The starting design was a 90-residue helical minibinder directed at a WbuC-family cupin-fold metalloprotein from Betaproteobacteria.

Target sequence: MGIRFFDAALLDGLVAQARTVPRRRAHHNLHTDLGAPAQRLLVAMEPDSYVRPHCHLDPDKAETLILLRGSLGVLTFDADGAVTDTQVIRAGGALPGCDVPPGVWHAIVALESGTVFAEAKAGPYVPLSEAEWGRWAPAETAPAATAYLAAMTGLFTLA

Starting design: GVKELMAAIRDSIDKIDKGLMSKKQIADALKEFQKIFDVPKLFKAADDHIASQDESPEGMEEIGIVAKFVAKYLLKQAEREYARRKARGQ

This is the structural model for those sequences.
Amino acid sequence: MGIRFFDAALLDGLVAQARTVPRRRAHHNLHTDLGAPAQRLLVAMEPDSYVRPHCHLDPDKAETLILLRGSLGVLTFDADGAVTDTQVIRAGGALPGCDVPPGVWHAIVALESGTVFAEAKAGPYVPLSEAEWGRWAPAETAPAATAYLAAMTGLFTLA
Amino acid sequence: GVKELMAAIRDSIDKIDKGLMSKKQIADALKEFQKIFDVPKLFKAADDHIASQDESPEGMEEIGIVAKFVAKYLLKQAEREYARRKARGQ
């Protein structure tokens, strides 16, 4: 049987894992494999984890994010890489999550150490194509990535 | 005025795209914009990055990426302010 519950030990372990890897984020998949029709996962993400701006062009690949701990800064961009909107979402706050439609250029930044969120999206897993990456923004491994992350984070005021 | 500010920011973006600004010219332009826009963390991130890069082709590419992020954001803010003033009956 068993219903699987998310407890503090699971979330603490995921945060610890995020803190030990170069990407500074860690995933815990709830689905059994990459072919599953419903992809559901928990993500722990540190403030120095850089997620390159991107979109999903597949009309079935909307992404829902729900905060369990901490907070995220959410950014949207136009096709030329100008930031069009910013919004903070926070666990237990007035805005605890968001739903990102297909075709929306976006990035997220963790605003607190130990941030954890749930993510849901349609399967199967497909890597982003070249057209789905924000080409105005550096790749995760590029020298500018750290500075670009800091600039994105600089658009958010800490509460 | 706001129209003049928008034109200055657009000019900076265009010149950075064309490789027509030195490291010092980019830094100076951001310092002037910093006098007008109240986003100190954004400017600190950009200033620190620019200071860390040399003027090799690779260093100038790195400077350009961050400088354009800042300038494009500032242009959007100026455009919003211009639209607000126009809506109030300029």

The binder lay with its third and fourth helices against the target. From helix 3, K41, L42, A45 and H49 lined the target's helical stretch from A144 to L155. On helix 4, E62, I65 and V66 gathered near the start of that stretch, F69 and Y73 covered a hydrophobic patch around the target's V83 and L155, and K72, K76 and R80 made polar contacts with the target segment from D78 to T84. All structures and binding outcomes here were computed, not measured.

## Mutant 1

The replacements were F to Q at position 69 and K to R at position 72. In silico, affinity declined steeply relative to the starting design, and the binder could not be placed reliably. Its F69 had rested against the target's V83, Y148, A151, M152 and L155, a nonpolar surface that a polar amide would probably cover poorly. Arginine kept the charge at position 72, though its share in the loss was unknown.

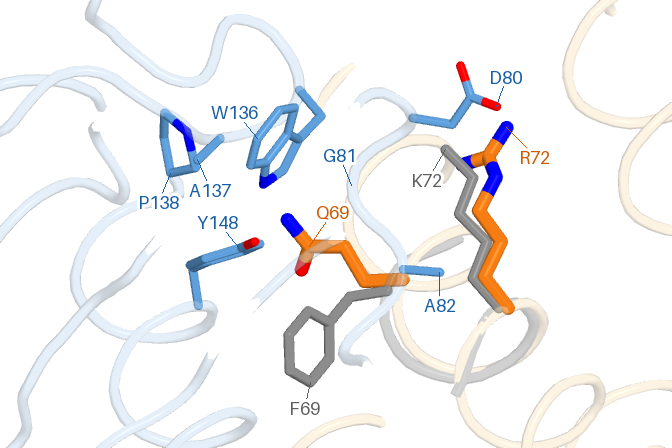
F to Q at position 69 and K to R at position 72, overlaid on the earlier pose near target D80, A82 and Y148, with old side chains gray, new ones orange and target residues blue. The close-ups each come from a single predicted structure, whose polar contacts are dashed; the discussion ignores those that don't recur across predictions.

## Mutant 2

With V to K at position 39 and R to Q at position 85, the binder was predicted to outbind the starting design. In a binder loop, K39 grazed the target's G154 and L155, where valine had made no steady contact. Position 85 had no lasting contact in either form, and the binder's E62 lost its packing on target A144. These small shifts did not clearly explain the gain. Both replacements were carried forward.

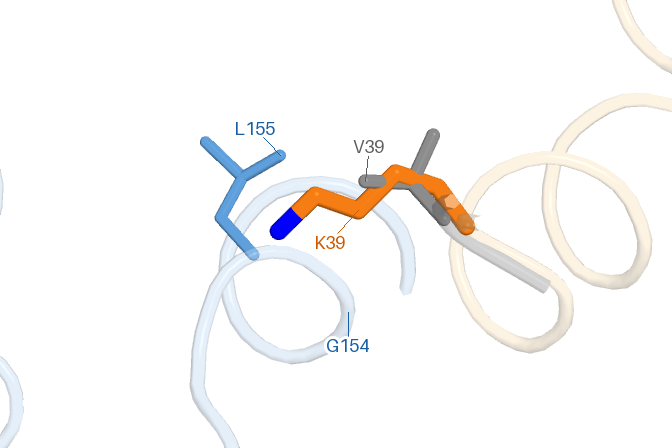
V to K at position 39, beside target G154 and L155.

## Mutant 3

Changing H to R at position 49 and E to K at position 62 severely compromised predicted affinity. The binder's R49 touched target A147 and A150, whereas histidine had touched A144 and A147. K62 lay against target P143 and A144 but lacked glutamate's hydrogen bond to the A144 backbone. A backbone NH near the start of a helix suits a carboxylate, and lysine cannot accept such a bond. The binder's L42 and A45 also lost packing, suggesting that helix 3 had shifted.

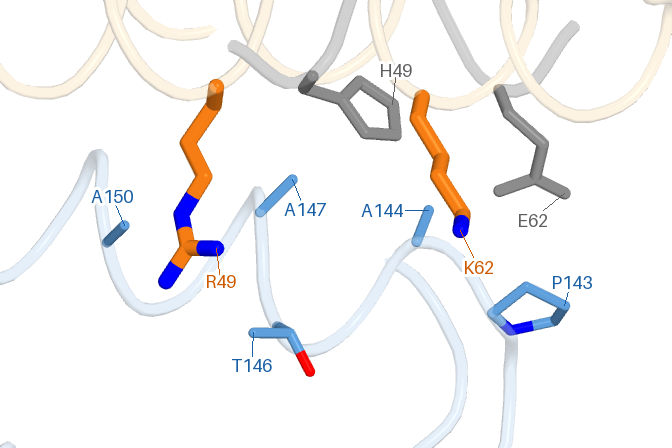
H to R at position 49 and E to K at position 62, with target P143, A144, A147 and A150.

## Mutant 4

Q to E at position 25 and A to L at position 71 yielded a binder expected to grip the target more firmly than the best design so far. Neither position touched the target steadily before or after, so the contacts offered no explanation. Leucine may have improved packing within the binder, but the two effects were not separated. Both replacements were kept.

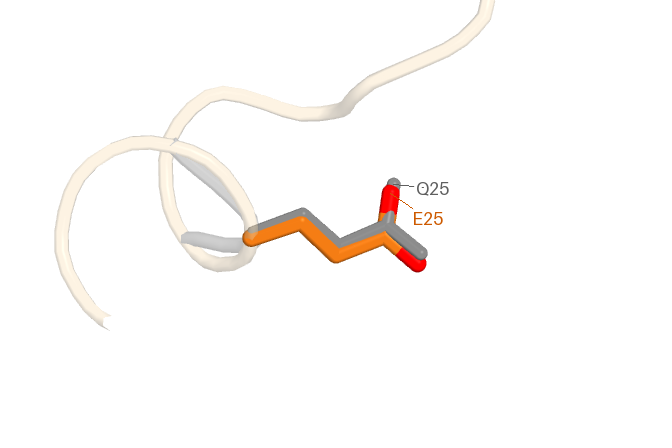
Q to E at position 25, with no target residue close enough to draw.

## Mutant 5

Bearing A to D at position 51 and R to K at position 80, the binder bound with about the same modelled strength as the best design so far. Position 51 remained off the interface. The binder's R80 had hydrogen-bonded to the backbone of target T84, which the shorter lysine only brushed, so that bond appeared dispensable in this pairing. Neither replacement was adopted.

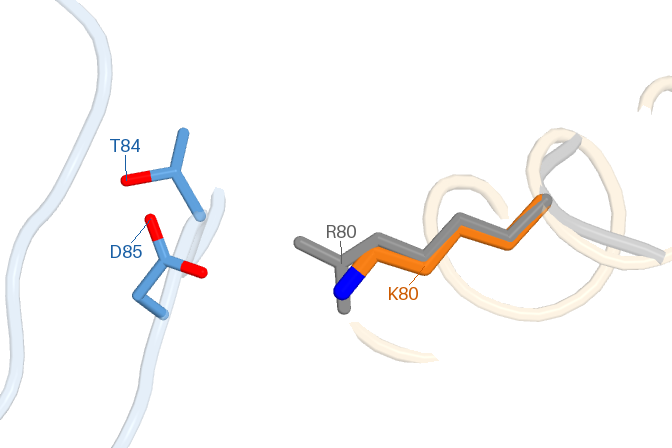
R to K at position 80, next to target T84 and D85.

## Mutant 6

The replacements were F to V at position 69 and Y to E at position 73. The predicted interaction suffered greatly, and no dependable binding arrangement emerged. The binder's two aromatic rings had shared the target's V83 and L155. Valine would cover less of this patch and glutamate would bring a charge to it, so either could have been costly.

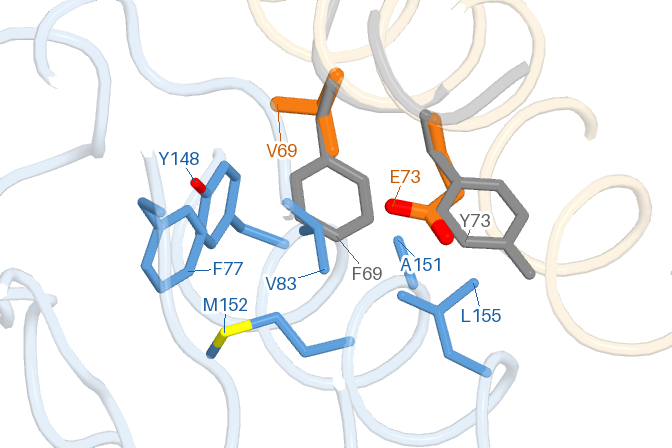
F to V at position 69 and Y to E at position 73, overlaid on the earlier pose near target V83, Y148 and L155.

## Mutant 7

This mutant combined F to Y at position 69 with Y to I at position 73. Its computed affinity fell far below that of the best design so far, and its placement was uncertain. Tyrosine retained the ring at position 69 but added a hydroxyl that the target's nonpolar patch might not accommodate. The shorter, branched isoleucine may also have failed to span target V83 and L155.

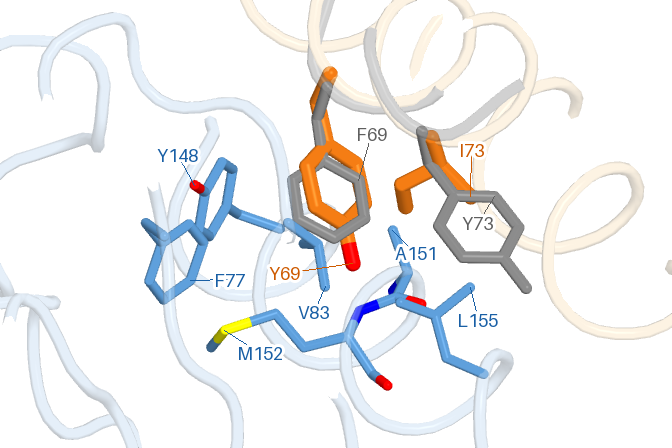
F to Y at position 69 and Y to I at position 73, overlaid on the earlier pose by target F77, V83, M152 and L155.

## Mutant 8

With E to P at position 62 and K to Y at position 76, the binder was predicted to underperform the best design so far by a wide margin. P62 touched target A144 without hydrogen-bonding to it, and proline may have strained helix 4. Y76 packed against target V83 and T84 and bonded to the T84 backbone, but lysine's salt bridge to target D78 was gone. The binder's R80 lost its own bond to T84, and its A45 and H49 lost some packing. The new contacts apparently did not compensate.

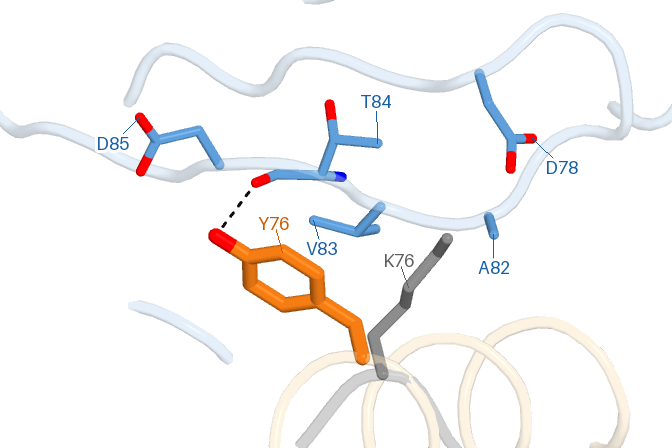
K to Y at position 76, among target D78, A82, V83 and T84.

## Mutant 9

Changing A to F at position 45 and F to W at position 69 sharply reduced predicted affinity and left the binding mode unresolved. The binder's A45 had fitted against target A150 and A151, and its F69 also touched A151. Enlarging both side chains plausibly crowded a place where the helices approached closely.

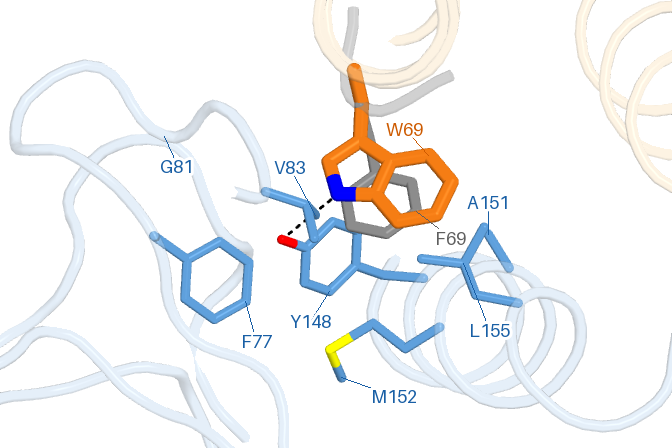
F to W at position 69, with target V83, Y148, A151, M152 and L155.

## Mutant 10

E to D at position 62 and K to Y at position 72 gave a binder with a much looser modelled grip than the best design so far. D62 kept the negative charge and touched target A144, but lost the backbone hydrogen bond and the contact with P143, perhaps because it was too short. Y72 still lay on target A82 but lacked lysine's bond to the D80 backbone. The binder's I65 also slipped off target A144.

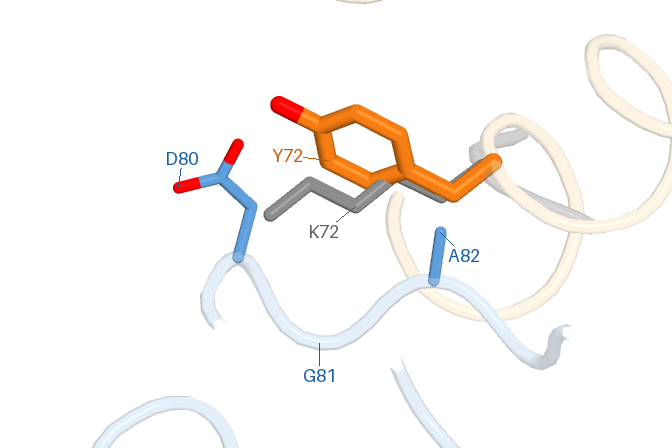
K to Y at position 72, beside target D80, G81 and A82.

## Mutant 11

Bearing L to D at position 42 and F to Y at position 69, the binder was expected to bind far less strongly, and no trustworthy complex was obtained. Its L42 had covered target A151 and L155, where aspartate would probably bury an unpaired charge. That change confounded any reading of the tyrosine.

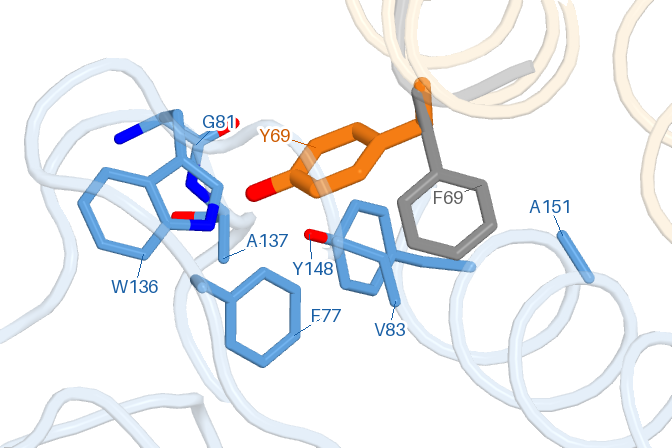
F to Y at position 69, overlaid on the earlier pose near target F77, V83, Y148 and A151.

## Mutant 12

The replacements were K to H at position 39 and F to W at position 69. The computed interaction suffered heavily, and the binder found no well-defined seat. Because its K39 had only skimmed target G154 and L155, tryptophan was the likelier cause, its larger ring system perhaps exceeding the space that phenylalanine filled.

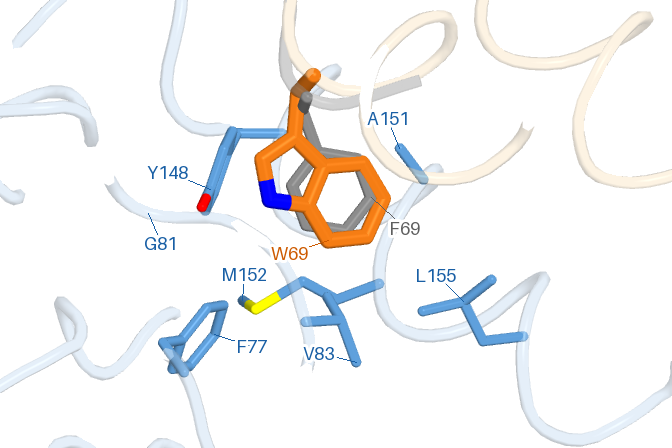
F to W at position 69, facing target F77, V83, Y148 and M152.

## Mutant 13

This mutant carried I to W at position 65 and K to I at position 72. In silico, affinity dropped far below that of the best design so far, with no reliable placement. The binder's I65 had nestled against target P138 and Y148, a space that tryptophan might overfill. Isoleucine at position 72 could not supply lysine's hydrogen bond to the target's D80 backbone.

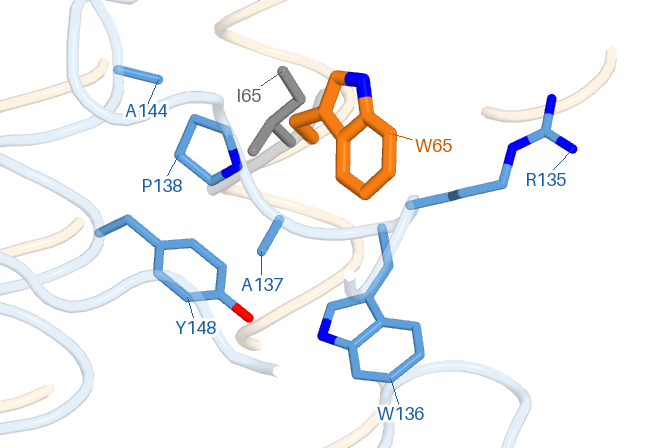
I to W at position 65, overlaid on the earlier pose by target W136, P138, A144 and Y148.

## Mutant 14

With A to Y at position 45 and I to V at position 65, the binder fell well short of the best design so far in predicted binding. Y45 kept alanine's contacts, reached target L158 and hydrogen-bonded to the target's A147 backbone. The smaller V65 lost target P138. Elsewhere, the binder's K41 gained target L158, and its E62 gained target A144 as its H49 lost it. The tyrosine may have displaced helix 3, or the valine may have left a gap; added contacts did not ensure a better fit.

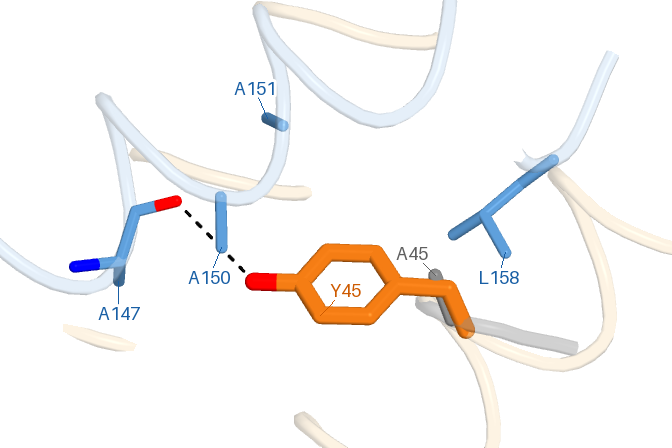
A to Y at position 45, with the old binder overlaid on the new pose near target A147, A150, A151 and L158.

## Mutant 15

Changing I to Y at position 65 and F to Y at position 69 greatly weakened modelled affinity, and the docking was indeterminate. These binder positions lay a helical turn apart, and both had touched target Y148. Two tyrosines probably brought too much bulk and polarity to that surface.

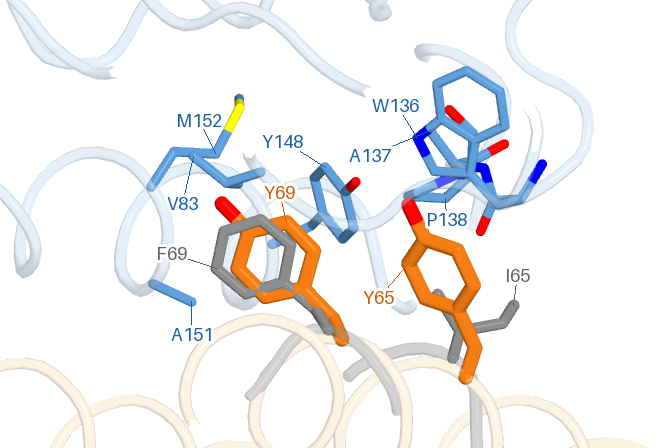
I to Y at position 65 and F to Y at position 69, overlaid on the earlier pose around target P138, Y148 and M152.

## Mutant 16

E to K at position 62 and V to N at position 66 produced a binder predicted to hold the target much less firmly than the best design so far. No credible arrangement was found. Lysine again removed the group that had bonded to the target's A144 backbone. Asparagine, which is polar and favors helices poorly, replaced the valine that had touched target A147.

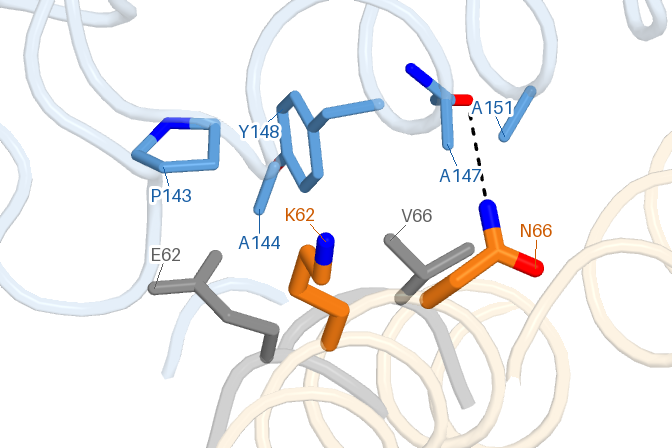
E to K at position 62 and V to N at position 66, near target P143, A144 and A147.

## Mutant 17

Bearing L to M at position 42 and H to F at position 49, the binder was predicted to bind more strongly than the best design so far. M42 kept leucine's contacts with target A151 and L155 and added G154. F49 kept histidine's contacts with target A144 and A147 and added P143. The binder's E62 regained packing on target A144, while its I65 left A144 and its V66 left A147. A flexible methionine and a nonpolar ring plausibly suited this alanine-rich helix, although neither was tested alone. Both were retained.

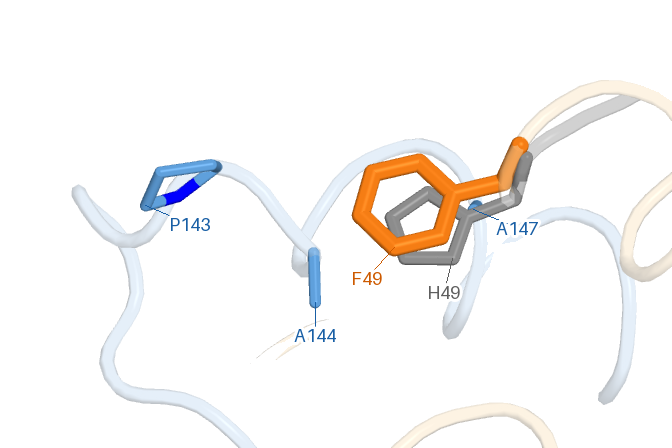
H to F at position 49, against target P143, A144 and A147.

## The best design

Mutant 17 was the best overall, with predicted binding far stronger than at the start and a confidently modelled interface. It carried E25, K39, M42, F49, L71 and Q85.

Final design: GVKELMAAIRDSIDKIDKGLMSKKEIADALKEFQKIFDKPKMFKAADDFIASQDESPEGMEEIGIVAKFVLKYLLKQAEREYARQKARGQ

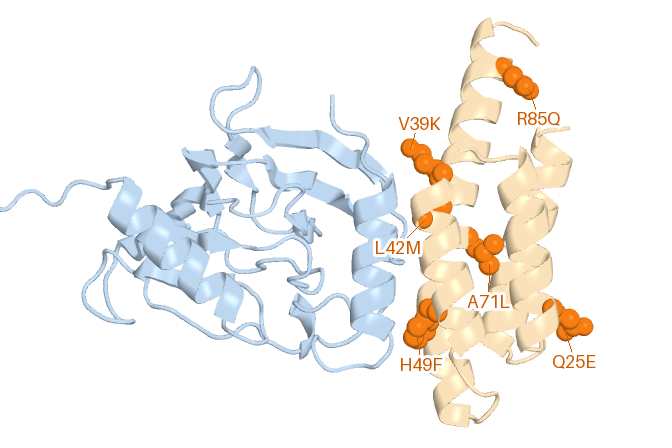
The final complex, with the target pale blue, the binder pale orange and side chains that differ from the start as orange spheres.

## What the predictions favored

Because replacements came in pairs, the preferences of single positions remained inferences. The predictions favored a closely fitted hydrophobic center, with the binder's F69 against target V83, Y148, A151, M152 and L155, flanked by I65 and Y73. Every mutant that altered position 65 or 69 fared far worse, even with similar side chains. On helix 3, the favored combination was a small A45 between nonpolar M42 and F49.

At the edges, the predictions favored glutamate at binder position 62 for the target's A144 backbone, and lysines at 72 and 76 for the target's D80 backbone and D78 side chain. The binder's R80 bonded to target T84 and finally formed a salt bridge with target D85, although lysine had been tolerated there. The changes to avoid were added polarity or charge on the hydrophobic patch, extra bulk at binder positions 45, 65 and 69, and loss of the polar contacts at 62, 72 and 76.